Mutations in a minibinder modelled against a LEA14-like protein

A positively charged lysine stands beside a largely hydrophobic, mostly helical patch on the LEA14-like desiccation-related protein from Bacteroidales. This patch is the target site for an 80-residue minibinder. All structures and effects on binding described here are a prediction model's presumably reasonable estimates, and none has been measured.

Target sequence: MKLKHFLSLLLACVLLQGCDVAKQVSGAYNLTQCKFDYNSITNLQLAGMDLSKGVNAMQLLQLTPLLTGQASSVPLHFNLNLDITNPNQSAAFLQGLQYILQIDGVQFTTGSINQALNIAAGGKQQLPLTIGFDLATLLKGDSKDAVVNVVKNIVGVNDQQSQITLQLRPNIKVGDYTIPSPVYLPVSFAFGGK

Starting binder sequence: SNNSSNKKIIKFLSKTIKEMIETVEDKLEEAEKSGSISEAEIDMMYIIVDATKKLFKKYPDDLETLKILIETLKQLLAAL

The two are predicted to dock like this:
């Protein structure tokens, strides 16, 4: 093999690997330009009560231990369904993400998903986030008043809604490495009320 | 008979519920004036008291419901 042919093969391999890396970086960058929109909250449960069908008077009584500090555990579970719209002329890639859930300015939880998505150019996909955490610690802390107000709004005892902000930090895959994005993508919406 | 005993128990629980509701409402008014409990907590406690009253009016002779109302009112009093 002549040195000239060997150098040409090495250059082709570098260019081919560079194209794959550039495609991965471009796909991750395209994701930062995607629009994330609130679609729905489903399977909403608070302390074992299914809130998706509304709240009756008996269920309101079940909130008493949570309010009086007598509950050792106050689990909140729901699916947060997001729509992702890719306005770009090439695919956008998601390789999992991290999130911070804020409600009425209070951080309620953090989490992550390990789902990979390929959103085609001009395409739209739904991303369901299964979120679950316990309110008991927050109800005993400095944010108790804000948490009680959030419970009141989510249960729908009045017309007031809570402002939900989800701070999304997508992961970027380059080769065999997964690196968290340096930027967060906020999604904000109102939820609750009668 | 068992039916007669249940009626006496229901009458006793009904009287107790009425007295406990008055006591809870008095203590909530005191807590609201003194600021000893936050406005958000007071609002939720009033909502729970109102639900208790509605269930009591709707099911005045249902022993299981009356027991739940008593337990709810006990929990509220313990926090006040």
């Amino acid at each position: 093999m002549k040195l000239k042919h060997f150098l040409s093969l090495l250059l082709a391999c570098v260019l081919l690997q560079g194209c794959d890396v550039a495609k991965q970086v471009s796909g991750a960058y395209n994701l930062t330009q995607c629009k994330f929109d609130y679609n729905s909250i489903t399977n909403l449960q608070l302390a074992g009560m299914d809130l998706s069908k509304g709240v009756n008077a008996m269920q309101l009584l079940q909130l008493t231990p949570l309010l009086t500090g007598q509950a050792s555990s106050v689990p909140l579970h729901f699916n947060l369904n997001l729509d992702i719209t890719n306005p770009n002329q090439s695919a956008a890639f998601l390789q999992g993400l991290q999130y911070i859930l804020q409600i009425d300015g209070v951080q309620f939880t953090t989490g992550s998903i390990n789902q990979a998505l390929n959103i085609a150019a001009g395409g739209k996909q739904q991303l369901p986030l299964t979120i679950g955490f316990d309110l008991a610690t927050l109800l005993k802390g400095d944010s108790k008043d804000a948490v009680v107000n959030v419970v009141k709004n989510i249960v729908g005892v009045n017309d007031q809604q809570s402002q939900i902000t989800l701070q999304l930090r997508p992961n970027i895959k380059v080769g065999d490495y997964t690196i968290p994005s340096p930027v967060y993508l906020p999604v904000s919406f109102a939820f609750g009320g009668k | 008979s068992n039916n007669s005993s249940n009626k006496k128990i229901i009458k006793f629980l009904s009287k107790t519920i009425k007295e406990m509701i008055e006591t809870v409402e008095d203590k909530l008014e005191e807590a609201e004036k003194s600021g000893s409990i936050s406005e958000a907590e007071i609002d939720m406690m009033y909502i729970i008291v109102d639900a208790t009253k509605k269930l009591f009016k709707k099911y005045p002779d249902d022993l299981e419901t009356l027991k739940i109302l008593i337990e709810t009112l006990k929990q509220l009093l313990a926090a006040l």

The lysine, target Lys152, initially forms a salt bridge with binder Asp43. The binder's second helix runs across target Ala57, Leu60, Leu61, Thr64, Leu67 and Val148, while its third helix meets target Met58, Thr64, Thr68 and Gln70. Each round mutates the best design so far, called the incumbent. Mutated residues always belong to the binder, and the partners named for them belong to the target.

In round 1, changing lysine 33 to alanine and isoleucine 47 to valine is predicted to be beneficial for binding. Position 33, in the first helix, has no stable contact before or after. In the second helix, the shorter Val47 keeps Leu60 and Val157 but gives up Lys152, while binder Ala40 gains target Asn149 and binder Glu41 gains target Val148. A smaller hydrophobic side chain may let the helix settle closer, although neither mutation is tested alone. Both are carried forward.

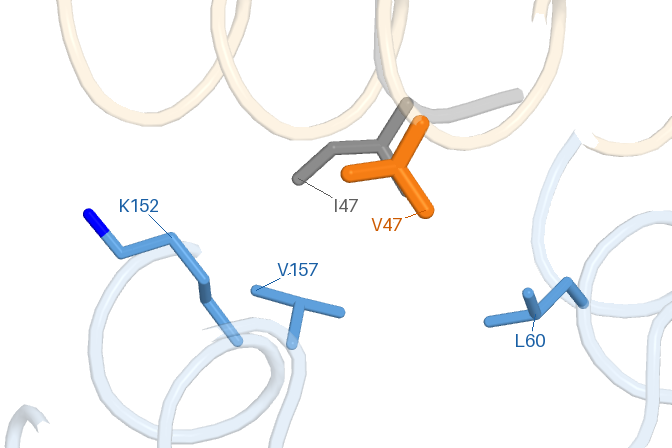
Isoleucine 47 to valine near target Leu60, Lys152 and Val157, with the old side chain in gray, the new one in orange and target residues in blue. Here and below, any dashes link polar atoms that lie close in one sampled model; the text counts only contacts that most of the models share.

After leucine 55 to phenylalanine and leucine 69 to arginine in round 2, the binder is expected to show a large loss in affinity. The variant cannot be placed reliably on the target. In the incumbent, Leu55 rests against Ala57, Met58 and Leu61, where an aromatic ring may fit poorly. Leu69, in the third helix, only grazes Leu61, so a charge there might instead disturb the binder's own fold.

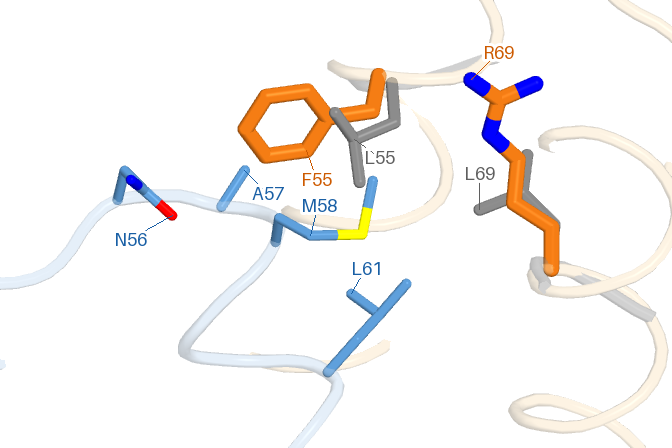
Leucine 55 to phenylalanine and leucine 69 to arginine, with target Ala57, Met58 and Leu61.

In round 3, the glutamate 41 to arginine and alanine 79 to leucine mutations boost predicted affinity. Glu41 pairs with Lys144 but lies close to the like-charged Asp145. Arg41 instead forms a salt bridge with Asp145 and a hydrogen bond to the Leu67 backbone. Near the end of the third helix, Leu79 adds Leu67 to the alanine's contact with Thr68, and binder Asp43 gains a hydrogen bond to target Asn158. Better charge matching and more hydrophobic contact could each contribute, and both mutations join the incumbent.

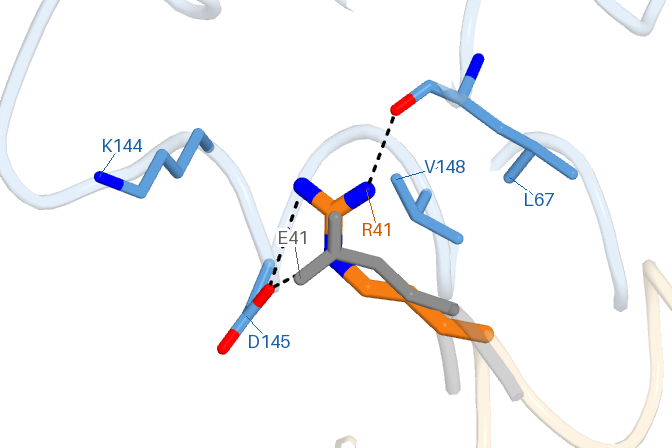
Glutamate 41 to arginine, with target Leu67, Lys144, Asp145 and Val148.

Applied in round 4, aspartate 43 to asparagine, leucine 69 to methionine and leucine 79 to methionine are predicted to be highly detrimental. Asn43 loses both the Lys152 salt bridge and the Asn158 hydrogen bond, Met79 lets go of Leu67, and Met69 remains peripheral. Removing the charge opposite the lysine is a plausible cause in this arrangement, but it is not isolated.

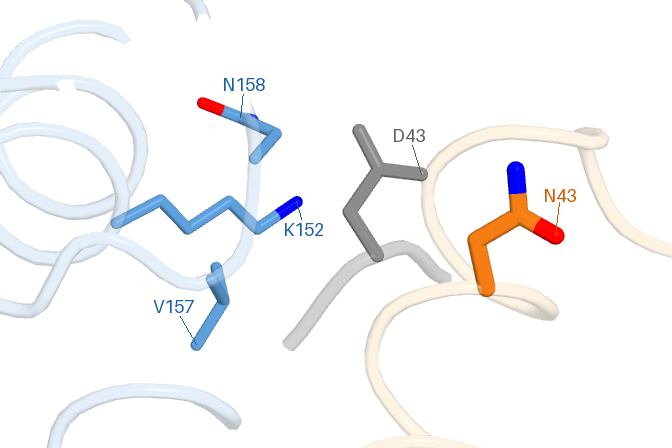
Aspartate 43 to asparagine, with target Lys152, Val157 and Asn158.

With aspartate 43 to proline, leucine 55 to methionine and leucine 69 to glutamine in round 5, the binder is expected to lose much affinity. No dependable complex emerges. Proline cannot pair with Lys152 and tends to distort helices, while methionine may match the Ala57 patch less well than leucine.

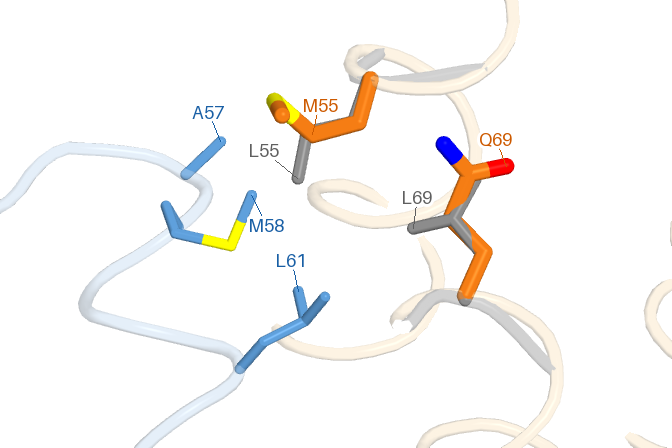
Leucine 55 to methionine and leucine 69 to glutamine, with target Ala57, Met58 and Leu61.

Round 6's glutamate 39 to arginine and aspartate 43 to tyrosine mutations severely compromise predicted affinity. The binding position becomes uncertain. Glu39 has only a marginal contact with Gln160, but together the changes remove acidic groups and add positive charge near Lys152, which may be unfavorable.

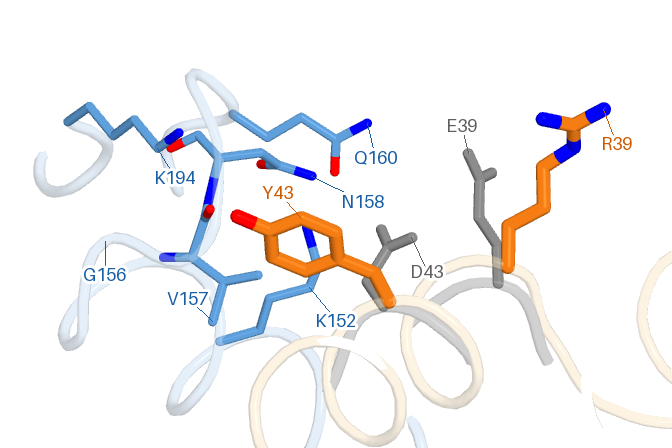
Aspartate 43 to tyrosine and glutamate 39 to arginine, with target Lys152, Asn158 and Gln160.

In round 7, serine 5 to alanine, serine 38 to proline and alanine 40 to valine are predicted to benefit binding. Position 5 stays clear of the target, and Pro38, in the loop before the second helix, loses the serine's faint contact with Asp145. The binder repositions, with Val40 against Lys144 where alanine met Asn149 and Lys152. Binder Arg41 trades its salt bridge and hydrogen bond for contact with target Thr68, and binder Asp43 now lies by target Val148 and the like-charged Asp145. These contacts do not readily explain the gain, though alanine may stabilize the first helix and proline may stiffen the loop. All three mutations are kept.

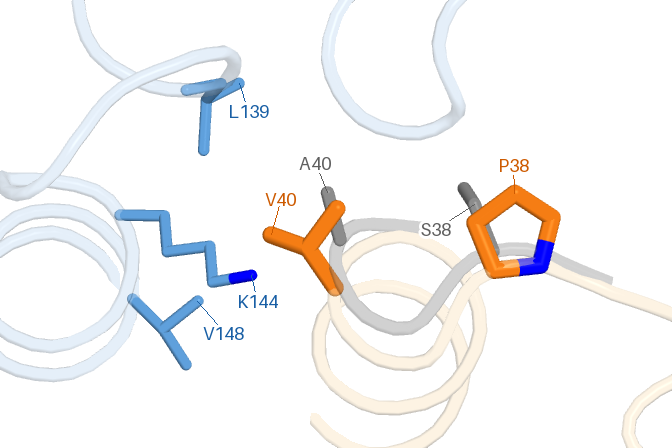
Alanine 40 to valine and serine 38 to proline, with target Leu139, Lys144 and Val148.

After valine 40 to serine, leucine 55 to glutamate and glutamine 75 to glutamate in round 8, predicted affinity falls far below the incumbent's. The binder moves, Ser40 leaves Lys144, and Glu75 meets Pro65 instead of Leu61. Leu55, which in the incumbent adjoins Asn56, Ala57 and Leu60, gives way to a carboxylate against Ala57, Met58 and Leu61, probably a costly place for a charge.

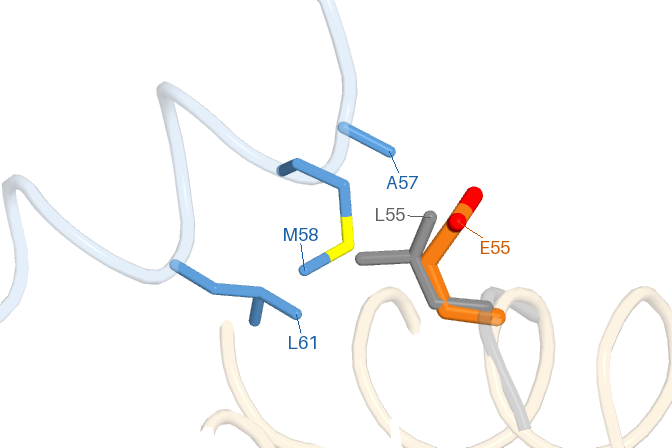
Leucine 55 to glutamate, with target Ala57, Met58 and Leu61.

The round 9 mutations, arginine 41 to glutamine, leucine 55 to asparagine and glutamate 71 to phenylalanine, sharply reduce modelled affinity. The complex is too uncertain to interpret. The changes affect contacts with Thr68, the Ala57 patch and Leu61, respectively, and polar asparagine seems a poor substitute for leucine on a hydrophobic surface.

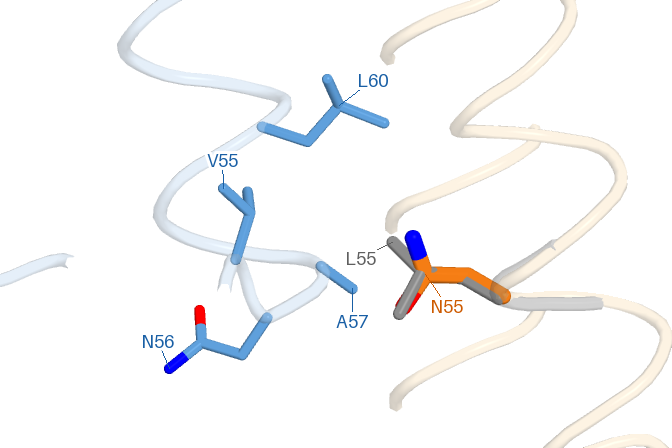
Leucine 55 to asparagine, with target Asn56, Ala57 and Leu60.

In round 10, aspartate 43 to leucine, aspartate 50 to serine and alanine 51 to leucine are predicted to be strongly detrimental. Leu43 removes the like-charge pairing with Asp145 and reaches Leu139, Val148 and Val151. However, Ser50 loses Val157, Leu51 still meets only Leu60, and the displaced binder's Met44 loses target Leu139. An attractive local contact apparently need not improve the whole interface.

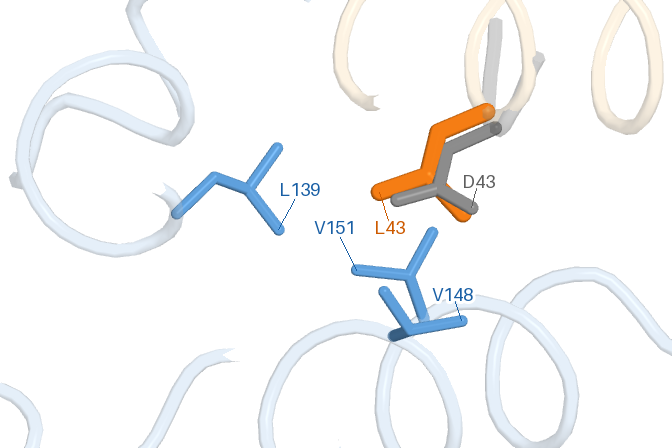
Aspartate 43 to leucine, with target Leu139, Val148 and Val151.

After lysine 54 to tryptophan and glutamine 75 to asparagine in round 11, the binder is expected to roughly match the incumbent in affinity. Trp54 keeps Val157 but loses the lysine's hydrogen bond to the Gly156 backbone, and the shorter Asn75 only brushes Leu61 and Thr64. These positions may be tolerant, or the effects may cancel. The incumbent is unchanged.

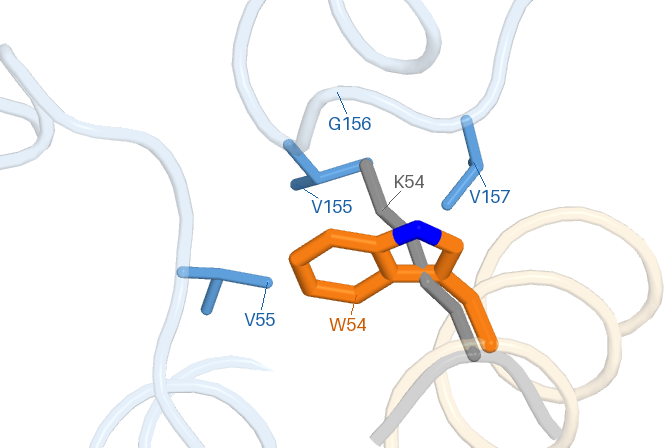
Lysine 54 to tryptophan, with target Val155, Gly156 and Val157.

In round 12, the valine 47 to glutamate and isoleucine 48 to leucine mutations greatly weaken predicted binding. No credible docking is found. Val47 lies against Lys152, so glutamate might seem complementary, but the surroundings are largely hydrophobic. Leucine also changes the shape that Ile48 presents to Leu60 and Thr64.

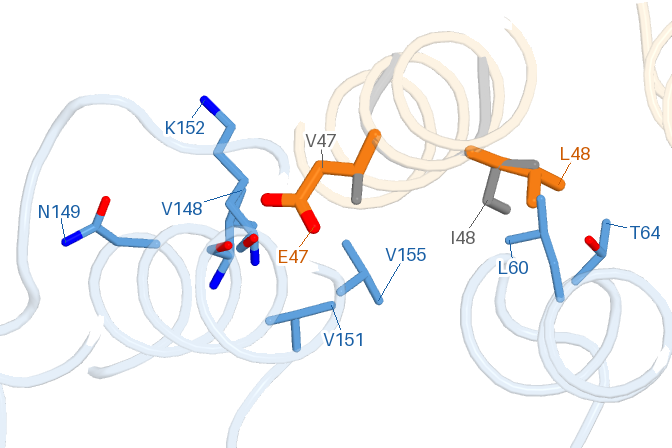
Isoleucine 48 to leucine and valine 47 to glutamate, with target Leu60, Thr64 and Lys152.

Applied in round 13, aspartate 43 to valine, isoleucine 48 to serine and alanine 51 to isoleucine are predicted to be very harmful to binding. Val43 retains Val148, Ser48 hydrogen-bonds to Thr64 but loses Leu60, and Ile51 extends to target Val55 and Val155. The binder shifts, and its Met44 again loses target Leu139. Lost hydrophobic contact at 48 or added bulk at 51 may be responsible.

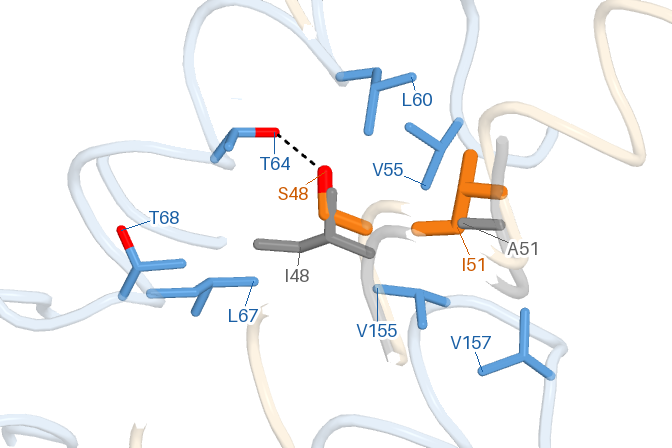
Isoleucine 48 to serine and alanine 51 to isoleucine, with target Val55, Leu60, Thr64 and Val155.

Following leucine 55 to valine and glutamate 71 to lysine in round 14, the binder shows a loss in computed affinity. It settles differently, with the shorter valine against Ala57, Met58 and Leu61 but away from Leu60, and Lys71 detached from Leu61. Hydrophobicity alone may not suffice at 55, although the lysine could also account for the loss.

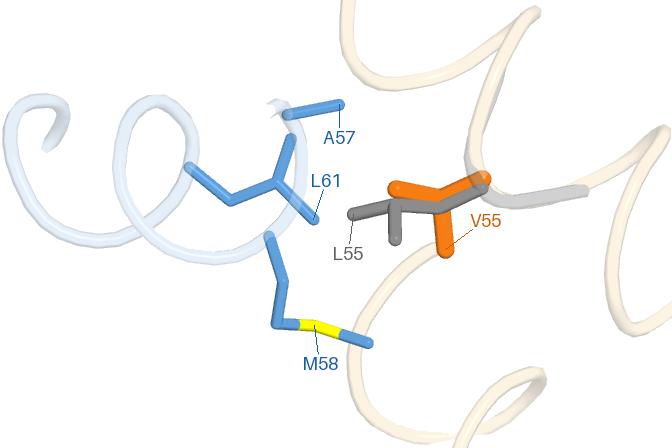
Leucine 55 to valine, with target Ala57, Met58 and Leu61.

Round 15's valine 40 to threonine, glutamate 71 to phenylalanine and threonine 72 to aspartate mutations badly compromise predicted affinity. Thr40 hydrogen-bonds to Asn149 and Asp72 to Thr64, while Phe71 finds no lasting partner. These bonds apparently fail to offset a rearrangement that separates position 72 from Leu60 and brings binder Arg41 near the like-charged target Lys144.

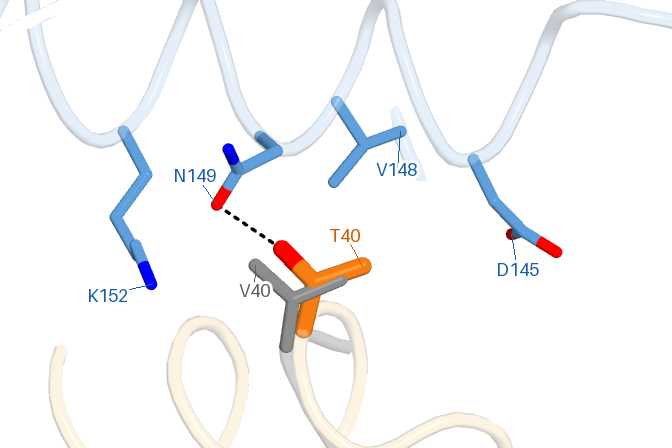
Valine 40 to threonine, with target Asp145, Val148 and Asn149.

In round 16, isoleucine 48 to glutamate and isoleucine 68 to aspartate are predicted to be severely detrimental. The variant has no well-defined placement. Ile48 normally covers Leu60 and Thr64, and Ile68 covers Ala57, Met58 and Leu61. Burying carboxylates there would probably strip them of water without supplying an opposite charge.

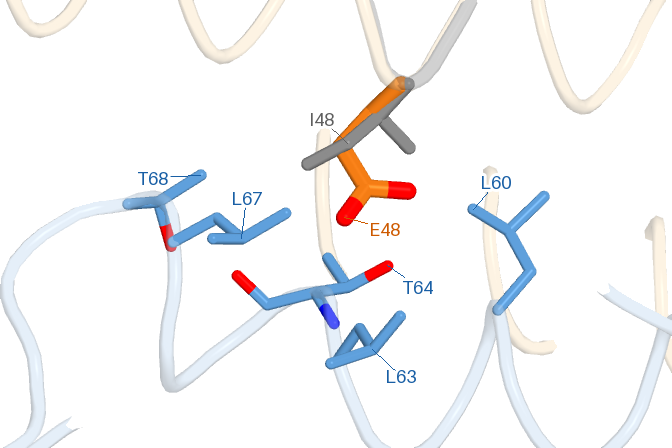
Isoleucine 48 to glutamate, with target Leu60, Thr64 and Leu67.

After threonine 72 to arginine and leucine 79 to alanine in round 17, the binder is expected to have lower affinity than the incumbent. Arg72 leaves Leu60 for Leu61, Thr64 and Pro65 as the binder moves, and Ala79 keeps Thr68 but loses Gln70. The long arginine may displace the third helix, or alanine may anchor its end less well.

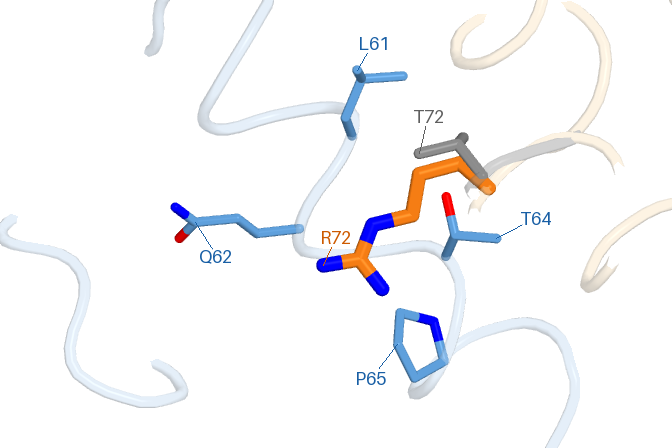
Threonine 72 to arginine, with target Leu61, Thr64 and Pro65.

In round 18, the threonine 52 to methionine, leucine 69 to phenylalanine and leucine 76 to glutamate mutations cause a steep drop in predicted affinity. The model yields no trustworthy arrangement. Thr52 and Leu69 only skim the target, so larger residues might disrupt the binder itself, while Glu76 puts a charge where leucine lies against Thr64.

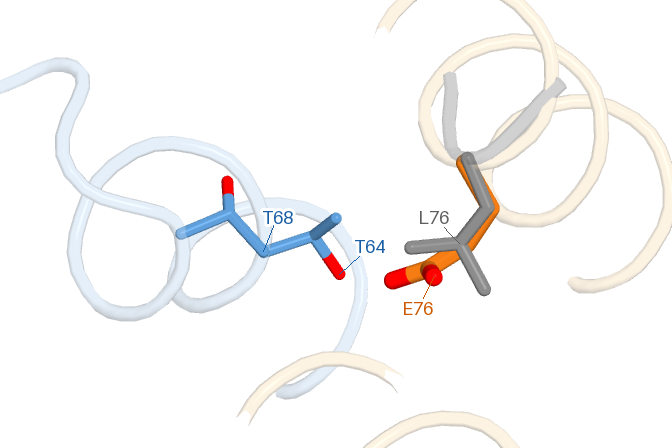
Leucine 76 to glutamate, with target Thr64 and Thr68.

The best design overall is that of round 7, which carries Ala5, Ala33, Pro38, Val40, Arg41, Val47 and Leu79. It is predicted to bind far better than the starting design, and its interface is modelled with confidence.

Final binder sequence: SNNSANKKIIKFLSKTIKEMIETVEDKLEEAEASGSIPEVRIDMMYVIVDATKKLFKKYPDDLETLKILIETLKQLLALL

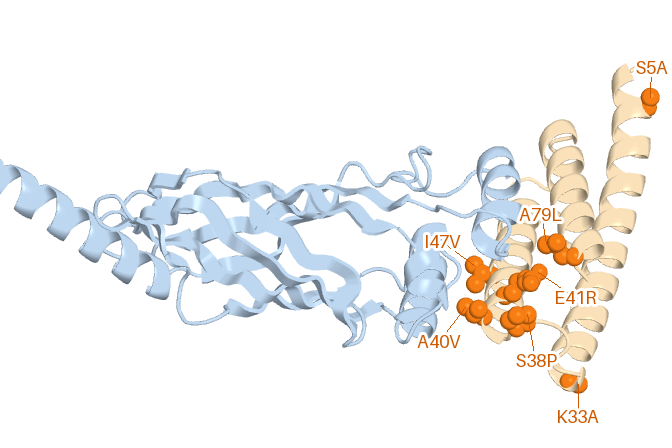
The final complex, with the target in pale blue, the binder in pale orange and side chains that differ from the start as orange spheres.

The predictions favor a binder that covers this site with aliphatic side chains from its second and third helices. Binder Met44 meets target Leu67, Leu139, Val148 and Val151, and binder Ile48, Ala51, Leu55 and Thr72 surround target Leu60. Binder Ile68 covers target Ala57, Met58 and Leu61, while binder Leu76 and Leu79 meet target Thr64 and Thr68, respectively. The favored design also has valines at 40 and 47 against the target's lysines, arginine at 41 and aspartate at 43, although the salt bridges of the last two do not persist. Positions 54 and 75 appear more tolerant.

The predictions argue against charged or small polar residues at binder positions 48, 55, 68 and 76, extra bulk at 51, charge at 72, and replacing Asp43 or Leu55, even conservatively. Because mutations always came in combination, these preferences remain inferences. Overall, the models favor preserving hydrophobic fit over adding hydrogen bonds at its expense.